Engineer: What is the target?

Analyst: Bacterial large ribosomal subunit protein uL5. The site is a sheet surface flanked by loops, mixing hydrophobic side chains with several lysines. All structures and binding outcomes here are computed, and none comes from an assay.

Engineer: The target sequence is MSALQQFNKEIVPALKEKLGVKNIHSVPRIEKVVVSVGIGSLATRKSVKDFDEFEKNLIKITGQKPTLIKSRKSISNFKLREGMPVMYKVTLRRARAYDFLARFVKVVLPRLRDFSGLSSKSFDQKGNMNIGLVNYNIFPELNVDDVNTPMGLQITIVTSTTSTERSKALLQELGLLFK

The starting antibody Fv is VH: QVQLVQSGAEVKKPGSSVKVSCKASGGIFSNPAFGWVRQAPGQGLEWVGSVIPNFGLTNYARKFQGRVTITADKSSNIAYMELTSLRFEDTAVYYCARVHVTFDPDTDAFILRGVDVWGQGTTVTVSS VL: QSALTQPPSASGSPGQSVTISCTGTYNNIGKYNYVSWYQQHAGKVPKLMIFEVNKRPSGVPDRFSGSKSGNTASLTVSGLQAEDEADYYCSSLDDELDIWVFGGGTKLTVL

A model of the two together, with the target as the first chain:
């Protein structure tokens, strides 16, 4: 049974009851999972001209070809030269998002030493969860030979609700441990 | 718990440089941002700049642009702030800070949400 | 001059409430909900009391509260106690300056 099928069959009814929601369509769901690898430090050092390793590794981890994101004018804290490569990004939706989260919870997280749960402070103002990993070599899809340059990886989980309470309940039912 | 331990006090001459280190220990997020804030004697707090090590992203207050370099080593969890061409006005306590960061996938932007852990401070004195 | 304006001082008697204002512009406090408040006792490092306008970190008493209206943020300390005597700084993201900015600070005195 796929992770999306399990969600629809088992988790949605449990969430409906837990949250006291009358309409099953009001139960929070995963909208997308954004997986990104930061490459800005390599671009600024100019020591690595070919970023193929990071693209290939993201394909192995996610099953989907990433998009190269270049810097542009920003209204946030961080400004880079326009057009400079910043990261590779993969946006996973529907079945692929749920399958990725299931592998992340069941396989990747148990391999982290000293992981004792996620902090509620990792939710943003829109109810999204941000998880950072120092090195993406923890993913079992990658061999020792695949990783010549260790890179950090960010996972952003976008839910259908802006309520942190409802987003946390959803993620807990999907198997994420919170402190 | 996250702790930030900074290098010791420095006495420097005008025109020279200083490099302050900040080591994070104890449960730091894998994608932290490090910020630097200074406080001149009897004055308020002033933002110097920040770095997000996982993405190699830096941001500097315009006042320090061209004179400050903020770096970090992910493997050792050490952040550095180097300030060059020191002036008498640079005399201050320099605080290392751990900053909450979120990524907004709608705008592809990183948002610094506030300082939750402060280092003990490093006094830098610029005198002849 | 600070990008965010705070009164230089505020005072109250034990048990009373005191509100400290922090006035900016649309490009900082008005536009963003990233207002933070820091408490600093003399000779000590600052401590985060409020973040994202009105959220309280674990370990901060609920008598500390935050709000904003338009371009002005406010920190309210109710049930004032002697240990609340400190300097208080607001901060916000600022689009025009492209950095975090701090207010000039408010010295809170408990009478």
């Amino acid at each position: 049974m796929s992770a999306l099928q399990q969600f629809n069959k088992e988790i949605v009814p449990a969430l409906k009851e837990k949250l006291g929601v009358k309409n099953i369509h009001s139960v929070p769901r995963i909208e997308k999972v954004v997986v990104s690898v930061g490459i800005g430090s390599l671009a600024t050092r100019k020591s690595v001209k070919d970023f193929d390793e990071f693209e290939k590794n993201l394909i192995k981890i996610t099953g989907q070809k990433p998009t190269l994101i270049k810097s542009r004018k920003s209204i946030s804290n961080f400004k880079l030269r326009e057009g400079m490569p910043v990261m590779y990004k993969v946006t996973l939706r529907r079945a692929r998002a749920y399958d990725f989260l299931a592998r992340f919870v069941k396989v990747v997280l148990p391999r982290l030493r000293d992981f004792s749960g996620l902090s509620s402070k990792s939710f943003d103002q829109k109810g999204n969860m941000n998880i950072g990993l120092v090195n993406y070599n923890i993913f079992p899809e990658l061999n020792v030979d695949d990783v010549n340059t260790p890179m950090g990886l960010q996972i952003t989980i976008v839910t259908s609700t802006t309520s942190t309470e409802r987003s946390k309940a959803l993620l807990q039912e999907l198997g994420l441990l919170f402190k | 718990q996250v702790q930030l331990v900074q290098s010791g006090a420095e006495v420097k001459k005008p025109g020279s440089s200083v490099k302050v280190s900040c080591k994070a220990s104890g449960g730091i997020f894998s994608n932290p941002a490090f910020g630097w804030v200074r406080q001149a004697p009897g004055q308020g707090l002033e933002w110097v700049g920040s770095v997000i090590p996982n993405f190699g992203l830096t941001n500097y207050a315009r006042k320090f642009q061209g004179r400050v370099t903020i770096t970090a080593d992910k493997s050792s969890n050490i952040a550095y702030m180097e300030l060059t061409s020191l002036r008498f006005e640079d005399t201050a306590v320099y605080y290392c800070a751990r900053v909450h960061v979120t990524f907004d996938p709608d705008t592809d932007a990183f948002i610094l949400r506030g300082v939750d852990v402060w280092g003990q401070g490093t006094t830098v004195t610029v005198s002849s | 001059q600070s990008a965010l304006t705070q009164p230089p001082s505020a005072s109250g008697s034990p048990g009373q409430s005191v509100t400290i204002s922090c006035t900016g512009t649309y490009n900082n406090i008005g536009k963003y909900n990233y207002v933070s408040w820091y408490q600093q006792h003399a000779g000590k490092v600052p401590k985060l009391m409020i973040f994202e306008v009105n959220k309280r970190p674990s370990g901060v008493p609920d008598r500390f509260s935050g709000s904003k209206s338009g371009n002005t943020a406010s920190l309210t300390v109710s049930g004032l106690q002697a240990e609340d005597e400190a300097d208080y700084y607001c901060s916000s993201l600022d689009d025009e300056l492209d950095i975090w900015v701090f207010g000039g600070g408010t010295k809170l005195t408990v009478l």

Analyst: H: and L: mark the binder's heavy and light chains, each numbered sequentially; residues without a prefix are the target's. Each trial is compared with the parent, the best design so far.

Engineer: What is the expected outcome of H:p.Asp104Thr, in CDR-H3? The aspartate forms a salt bridge with Lys126.

Analyst: Predicted binding is about unchanged, so the parent stays. Threonine makes no steady contact, and H:Asp106 also loses its bridge to Lys126. Pairing with this lysine seems dispensable.

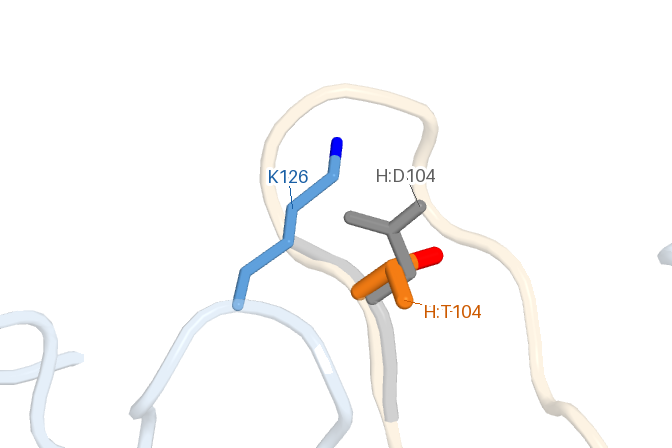
H:p.Asp104Thr beside Lys126, with the old side chain gray, the new one orange and target residues blue. Throughout, dashed lines are the polar contacts of just the one model drawn; the text goes by what most predictions agree on, which may be fewer bonds.

Engineer: Nearby, H:Asp108 rests against Ile69 and pairs with Lys89. Does H:p.Asp108Tyr raise, lower or preserve binding?

Analyst: It lowers predicted binding sharply, and the antibody has no reliable placement. Tyrosine removes the charge and adds bulk; either could disrupt the pairing with Lys89.

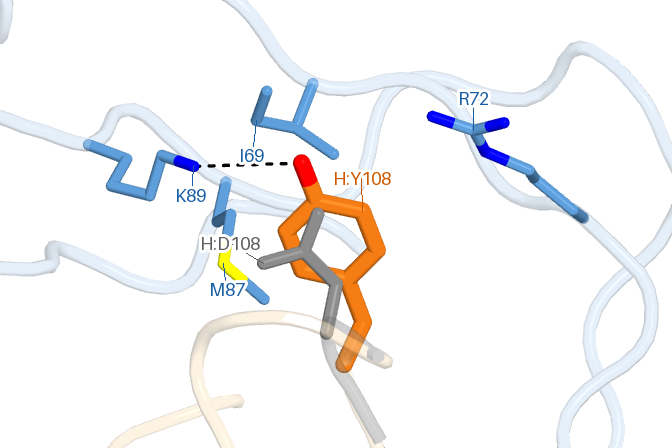
H:p.Asp108Tyr with Ile69, Arg72, Met87 and Lys89.

Engineer: H:Thr102 lies against Asp124 and Asn130. Is H:p.Thr102Arg an improvement or a liability?

Analyst: A predicted liability, with the binding geometry left uncertain. Arginine could in principle pair with Asp124, but may be too long for the space threonine occupies.

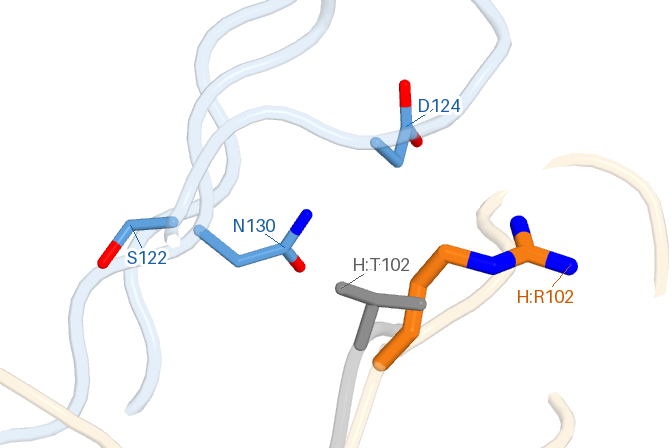
H:p.Thr102Arg with Ser122, Asp124 and Asn130.

Engineer: What should we expect from H:p.Leu112Phe, L:p.Glu52Tyr and L:p.Leu93Asp together? The original residues respectively contact Phe78, graze Gln125 and lean on Asn77.

Analyst: Diminished binding is expected. No dependable arrangement emerges, so the contacts cannot say whether the larger rings or the relocated negative charge are responsible.

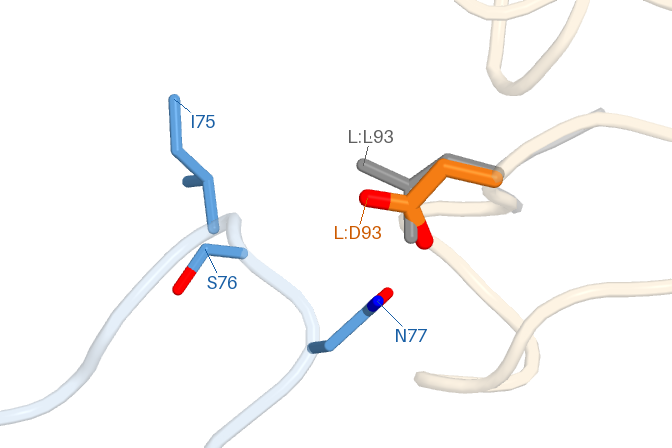
L:p.Leu93Asp, overlaid on the parent's pose, with Ile75, Ser76 and Asn77.

Engineer: In CDR-L3, L:Ile99 only brushes Asn77. Which way does L:p.Ile99Gly move binding?

Analyst: It raises predicted binding, and this design becomes the parent. Glycine also just brushes Asn77, so contacts don't explain the gain. Removing a branched side chain may let neighboring loops settle.

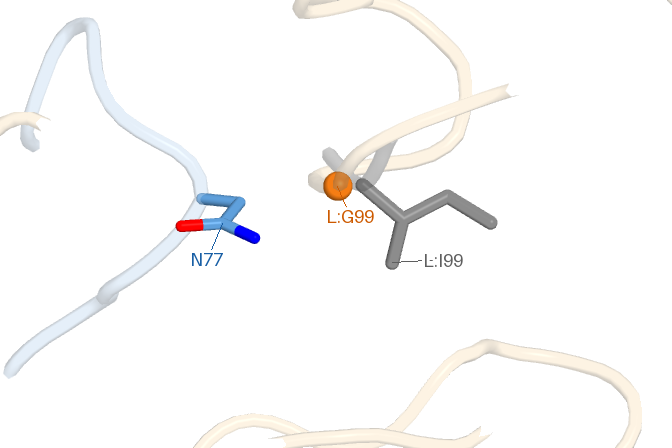
L:p.Ile99Gly beside Asn77.

Engineer: H:Ile52 sits against Phe78. H:Phe103 contacts Met87 and hydrogen-bonds through its backbone to Asn130. L:Asp98 bridges to Lys73 and Lys79. Do H:p.Ile52Tyr, H:p.Phe103Gln and L:p.Asp98Gln together help or hurt?

Analyst: Neither; the prediction is neutral, and the parent stays. H:Tyr52 keeps Phe78 and hydrogen-bonds to Gln154. H:Gln103 trades Met87 for a hydrogen bond to Ser36, retaining the backbone bond. L:Gln98 still touches Lys79 but loses the salt bridges. H:Pro32 and H:Pro105 also gain contacts, so gains and losses may cancel.

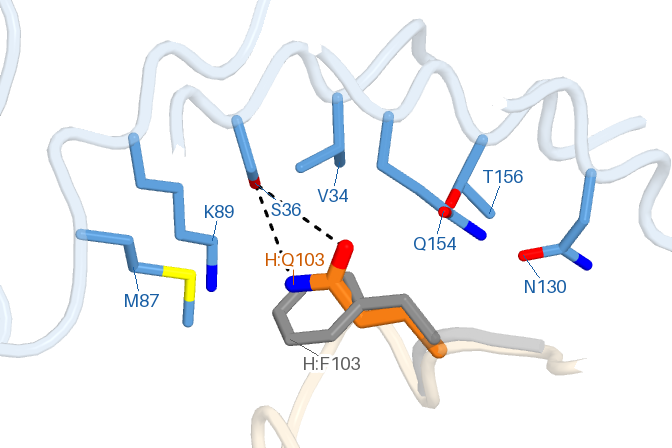
H:p.Phe103Gln with Val34, Ser36, Met87, Lys89, Asn130, Gln154 and Thr156.

Engineer: H:Ile28, in CDR-H1, has no steady target contact. What is expected of H:p.Ile28Phe?

Analyst: Little change in predicted binding, so it isn't adopted here. The ring reaches the target's Leu112 and Phe115, and H:Lys74 picks up Val134. These added contacts apparently contribute little overall.

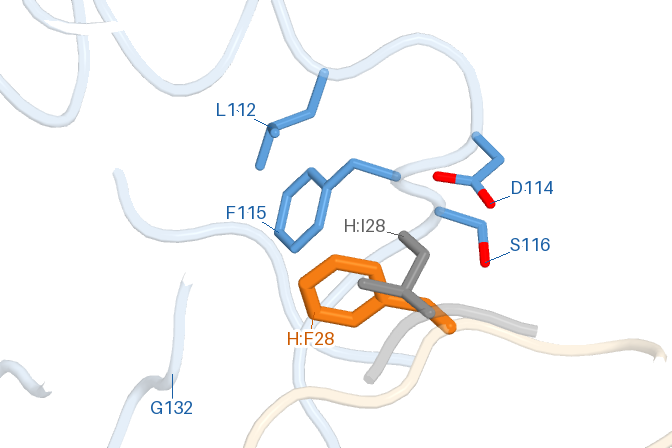
H:p.Ile28Phe with target Leu112, Asp114, Phe115, Ser116 and Gly132.

Engineer: Do H:p.Val51Ile, H:p.Ile52Trp and L:p.Tyr34Ser together raise, lower or preserve binding? The valine makes no lasting contact, the isoleucine meets Phe78, and the tyrosine lies against Gln125.

Analyst: They lower predicted binding greatly, leaving the complex poorly defined. Tryptophan might crowd Phe78, although tyrosine fits there in another combination. Losing the ring against Gln125 could matter just as much.

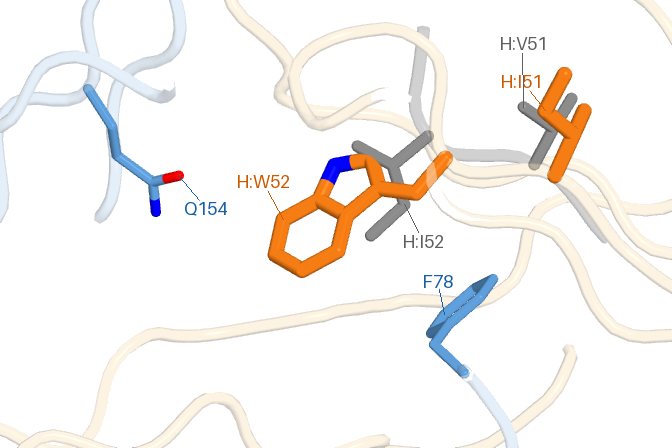
H:p.Ile52Trp and H:p.Val51Ile with Phe78 and Gln154.

Engineer: H:Val101 makes only glancing contact with Gln154. Is H:p.Val101Leu a benefit or a liability?

Analyst: A severe liability in the prediction, with no trustworthy docking. So faint a contact doesn't explain that. Valine's compact, branched shape may support the conformation of CDR-H3.

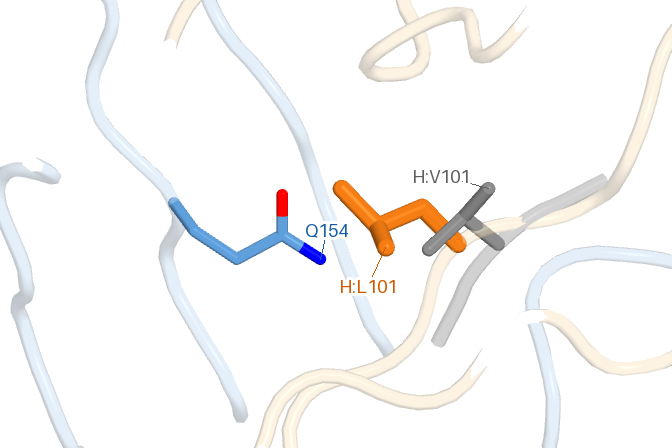
H:p.Val101Leu beside Gln154.

Engineer: H:Ser50 skims Phe78, H:Pro105 rests on Val34 and Thr156, and L:Leu93 meets Asn77. What is the outlook for H:p.Ser50Arg, H:p.Pro105Tyr and L:p.Leu93Trp together?

Analyst: Predicted binding is much weaker, and the placement is unresolved. Every replacement is larger, and losing proline also frees the CDR-H3 backbone. Crowding is plausible, but no single mutation can be blamed.

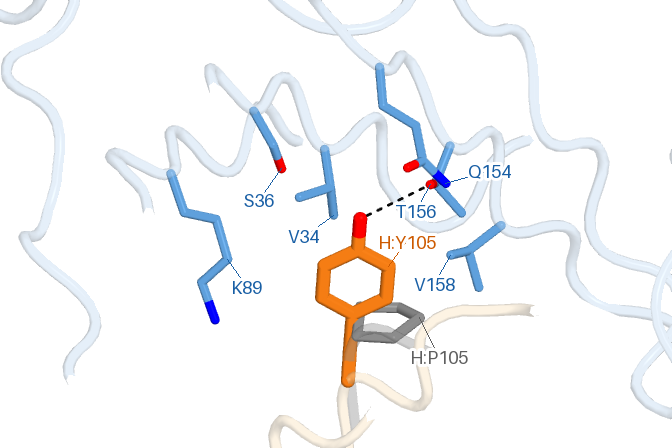
H:p.Pro105Tyr with Val34, Ser36, Lys89, Gln154, Thr156 and Val158.

Engineer: In CDR-H2, H:Thr58 lightly touches Phe78 and Lys79. What does H:p.Thr58Ser do to binding?

Analyst: It preserves predicted binding, and the parent stays. Serine keeps those light contacts and grazes Asn77, suggesting that threonine's methyl group does little.

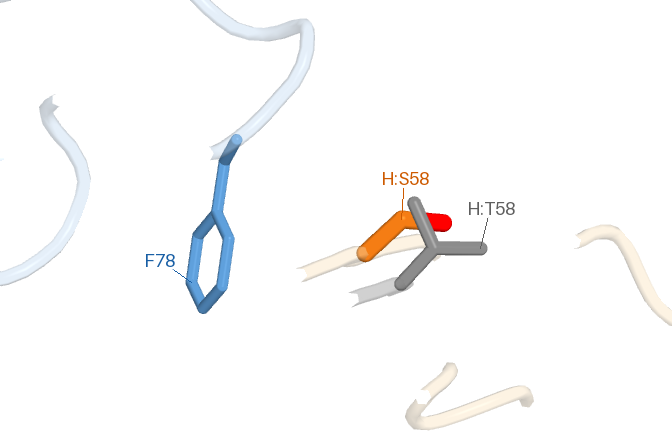
H:p.Thr58Ser beside Phe78.

Engineer: Back to H:Phe103, with its Met87 contact and backbone bond to Asn130. Does H:p.Phe103Asp help or harm?

Analyst: It is predicted to harm binding badly, with no convincing fit. Glutamine is tolerated here alongside other mutations, so the ring may not be essential. The likelier problem is burying a negative charge against the sheet.

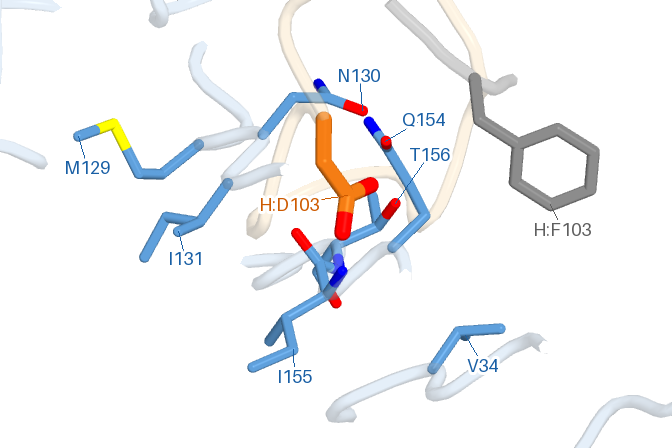
H:p.Phe103Asp, overlaid on the parent's pose, with Val34, Met129, Asn130, Ile131, Gln154, Ile155 and Thr156.

Engineer: What is expected from H:p.Ile52Phe, L:p.Tyr32Gly and L:p.Asp98Asn together? The isoleucine contacts Phe78, the tyrosine grazes Ile75, and the aspartate pairs with Lys73 and Lys79.

Analyst: Greatly diminished binding is predicted, with no settled orientation. An earlier combination tolerates both a ring at H:52 and a neutral amide at L:98. That casts suspicion on the glycine, which could loosen CDR-L1, but this trial doesn't isolate it.

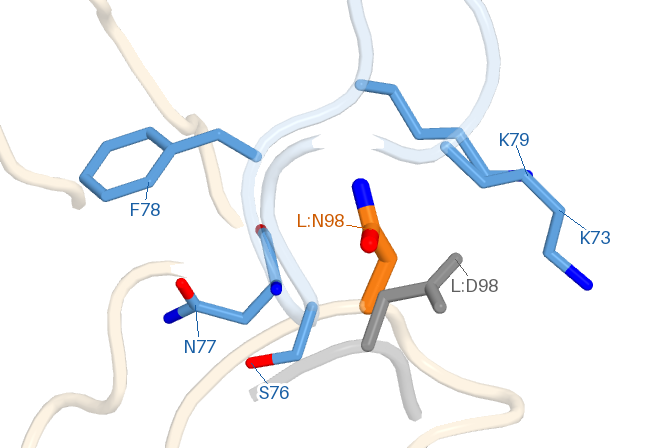
L:p.Asp98Asn with Lys73, Ser76, Asn77, Phe78 and Lys79.

Engineer: H:Ile28 has no stable contact, H:Asn31 hydrogen-bonds to Gln154, and H:Leu112 touches Asn77 and Phe78. Do H:p.Ile28Phe, H:p.Asn31Ile and H:p.Leu112Ile together raise, lower or preserve binding?

Analyst: They raise predicted binding, and all three enter the parent. H:Phe28 just reaches Gly132, H:Ile31 lies against Gln154 without the hydrogen bond, and H:Ile112 keeps Phe78. H:Thr102 gains a hydrogen bond to Asp124, while H:Phe103 loses its backbone bond to Asn130. Since H:Phe28 alone is neutral, the gain may come from a better fit of either isoleucine, or from the combination.

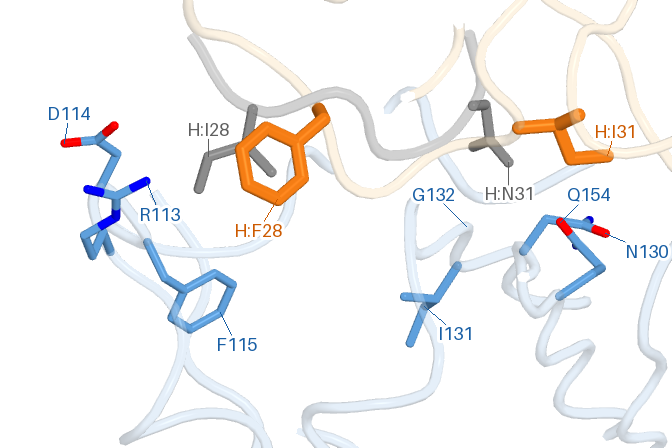
H:p.Ile28Phe and H:p.Asn31Ile with target Arg113, Asp114, Phe115, Asn130, Ile131, Gly132 and Gln154.

Engineer: H:Phe29 loosely touches a patch including Phe115, Leu118 and Ile131. L:Tyr34 contacts Gln125, and L:Gly99 brushes Asn77. Are H:p.Phe29Lys, L:p.Tyr34Gln and L:p.Gly99Leu together an improvement or a liability?

Analyst: A large predicted liability. H:Lys29 only skims Gly132, L:Gln34 lets go of Gln125, and L:Leu99 still just brushes Asn77. H:Phe28 and H:Ser30 gain contacts, but the hydrogen bonds from H:Thr102 to Asp124 and from H:Arg113 to the Lys121 backbone disappear. Lysine probably suits that largely hydrophobic patch poorly, though the lost tyrosine and restored bulk at L:99 may contribute.

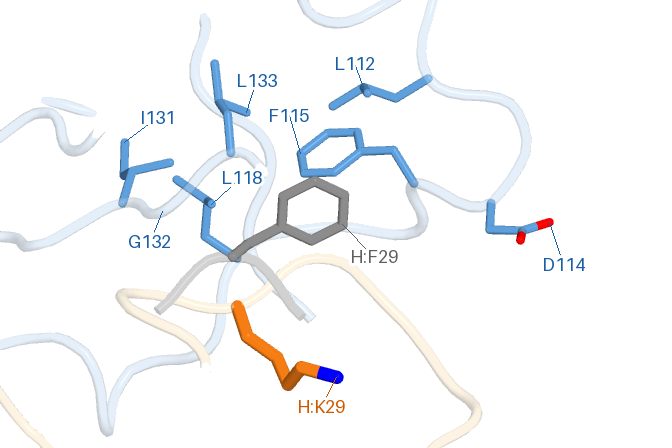
H:p.Phe29Lys with target Leu112, Asp114, Phe115, Leu118, Ile131, Gly132 and Leu133.

Engineer: H:Phe55 covers Gly38, Met87 and Gln154, while H:His100 has no steady contact in this parent. What is the expected outcome of H:p.Phe55Tyr with H:p.His100Gln?

Analyst: Improved binding is expected, and both are carried forward. H:Tyr55 lies against Gly38, Val86 and Met87 and hydrogen-bonds to Ser36, while H:Gln100 makes no lasting contact. Keeping the ring and adding a hydroxyl plausibly suits this partly polar surface, but an indirect effect of glutamine can't be excluded.

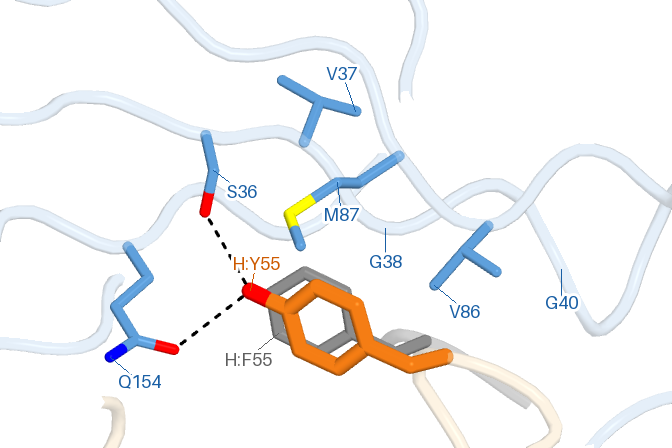
H:p.Phe55Tyr with Ser36, Val37, Gly38, Gly40, Val86, Met87 and Gln154.

Engineer: H:Ala109 grazes Ser74 and Ile75. H:Phe110 contacts Met87 and bonds through its backbone to Ser76. H:Ile111 has no steady partner. How do H:p.Ala109Ser, H:p.Phe110Asn and H:p.Ile111Leu together affect binding?

Analyst: They lower predicted binding steeply, so the parent stays. H:Ser109 and H:Asn110 only skim Ser74, and H:Thr58 loses its backbone bond with Lys79. H:Leu111 gains Ile75 and H:Phe28 gains Leu133, apparently too little to compensate. Losing the Met87 and Ser76 contacts is a plausible cause, though the mutations aren't separated.

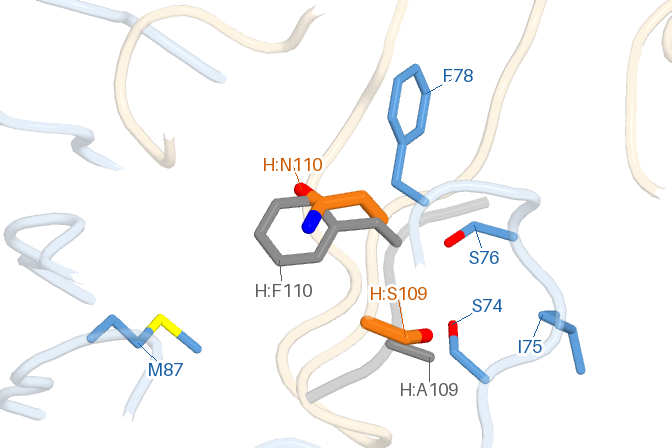
H:p.Phe110Asn and H:p.Ala109Ser with Ser74, Ile75, Ser76, Phe78 and Met87.

Engineer: Which design is best overall?

Analyst: The one carrying L:p.Ile99Gly, H:p.Ile28Phe, H:p.Asn31Ile, H:p.Leu112Ile, H:p.Phe55Tyr and H:p.His100Gln. It is predicted to bind far better than the start, with moderate confidence in the modelled interface.

Its sequence is VH: QVQLVQSGAEVKKPGSSVKVSCKASGGFFSIPAFGWVRQAPGQGLEWVGSVIPNYGLTNYARKFQGRVTITADKSSNIAYMELTSLRFEDTAVYYCARVQVTFDPDTDAFIIRGVDVWGQGTTVTVSS VL: QSALTQPPSASGSPGQSVTISCTGTYNNIGKYNYVSWYQQHAGKVPKLMIFEVNKRPSGVPDRFSGSKSGNTASLTVSGLQAEDEADYYCSSLDDELDGWVFGGGTKLTVL

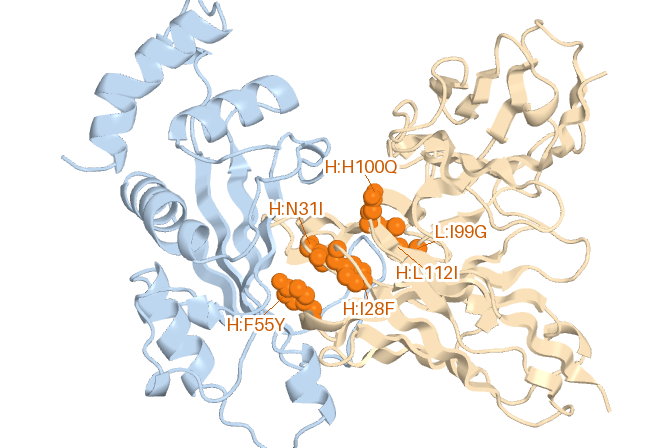
The final complex, with the target pale blue, the binder pale orange and side chains that differ from the start as orange spheres.

Engineer: What does this target want from a binder?

Analyst: The predictions favor hydrophobic cover over Phe78, from H:Ile52, H:Leu57, H:Val101 and H:Ile112, and over Met87, from H:Tyr55, H:Phe103 and H:Phe110. Tyrosine at H:55 also reaches Ser36, and an uncharged side chain at H:103 need not be aromatic.

Around that core, they favor an acid at H:108 facing Lys89 and Arg72, compact threonine at H:102 against Asp124 and Asn130, and glycine at L:99. The best design also has H:Ile31 against Gln154, H:Pro105 on the sheet and L:Tyr34 against Gln125. The Lys126 salt bridge appears optional.

They disfavor leucine at H:101, arginine at H:102, aspartate at H:103 and tyrosine at H:108. Less certainly, since the evidence comes from combinations, they argue against removing the rings at H:29, H:110 and L:34, or adding bulk at H:50 and H:105.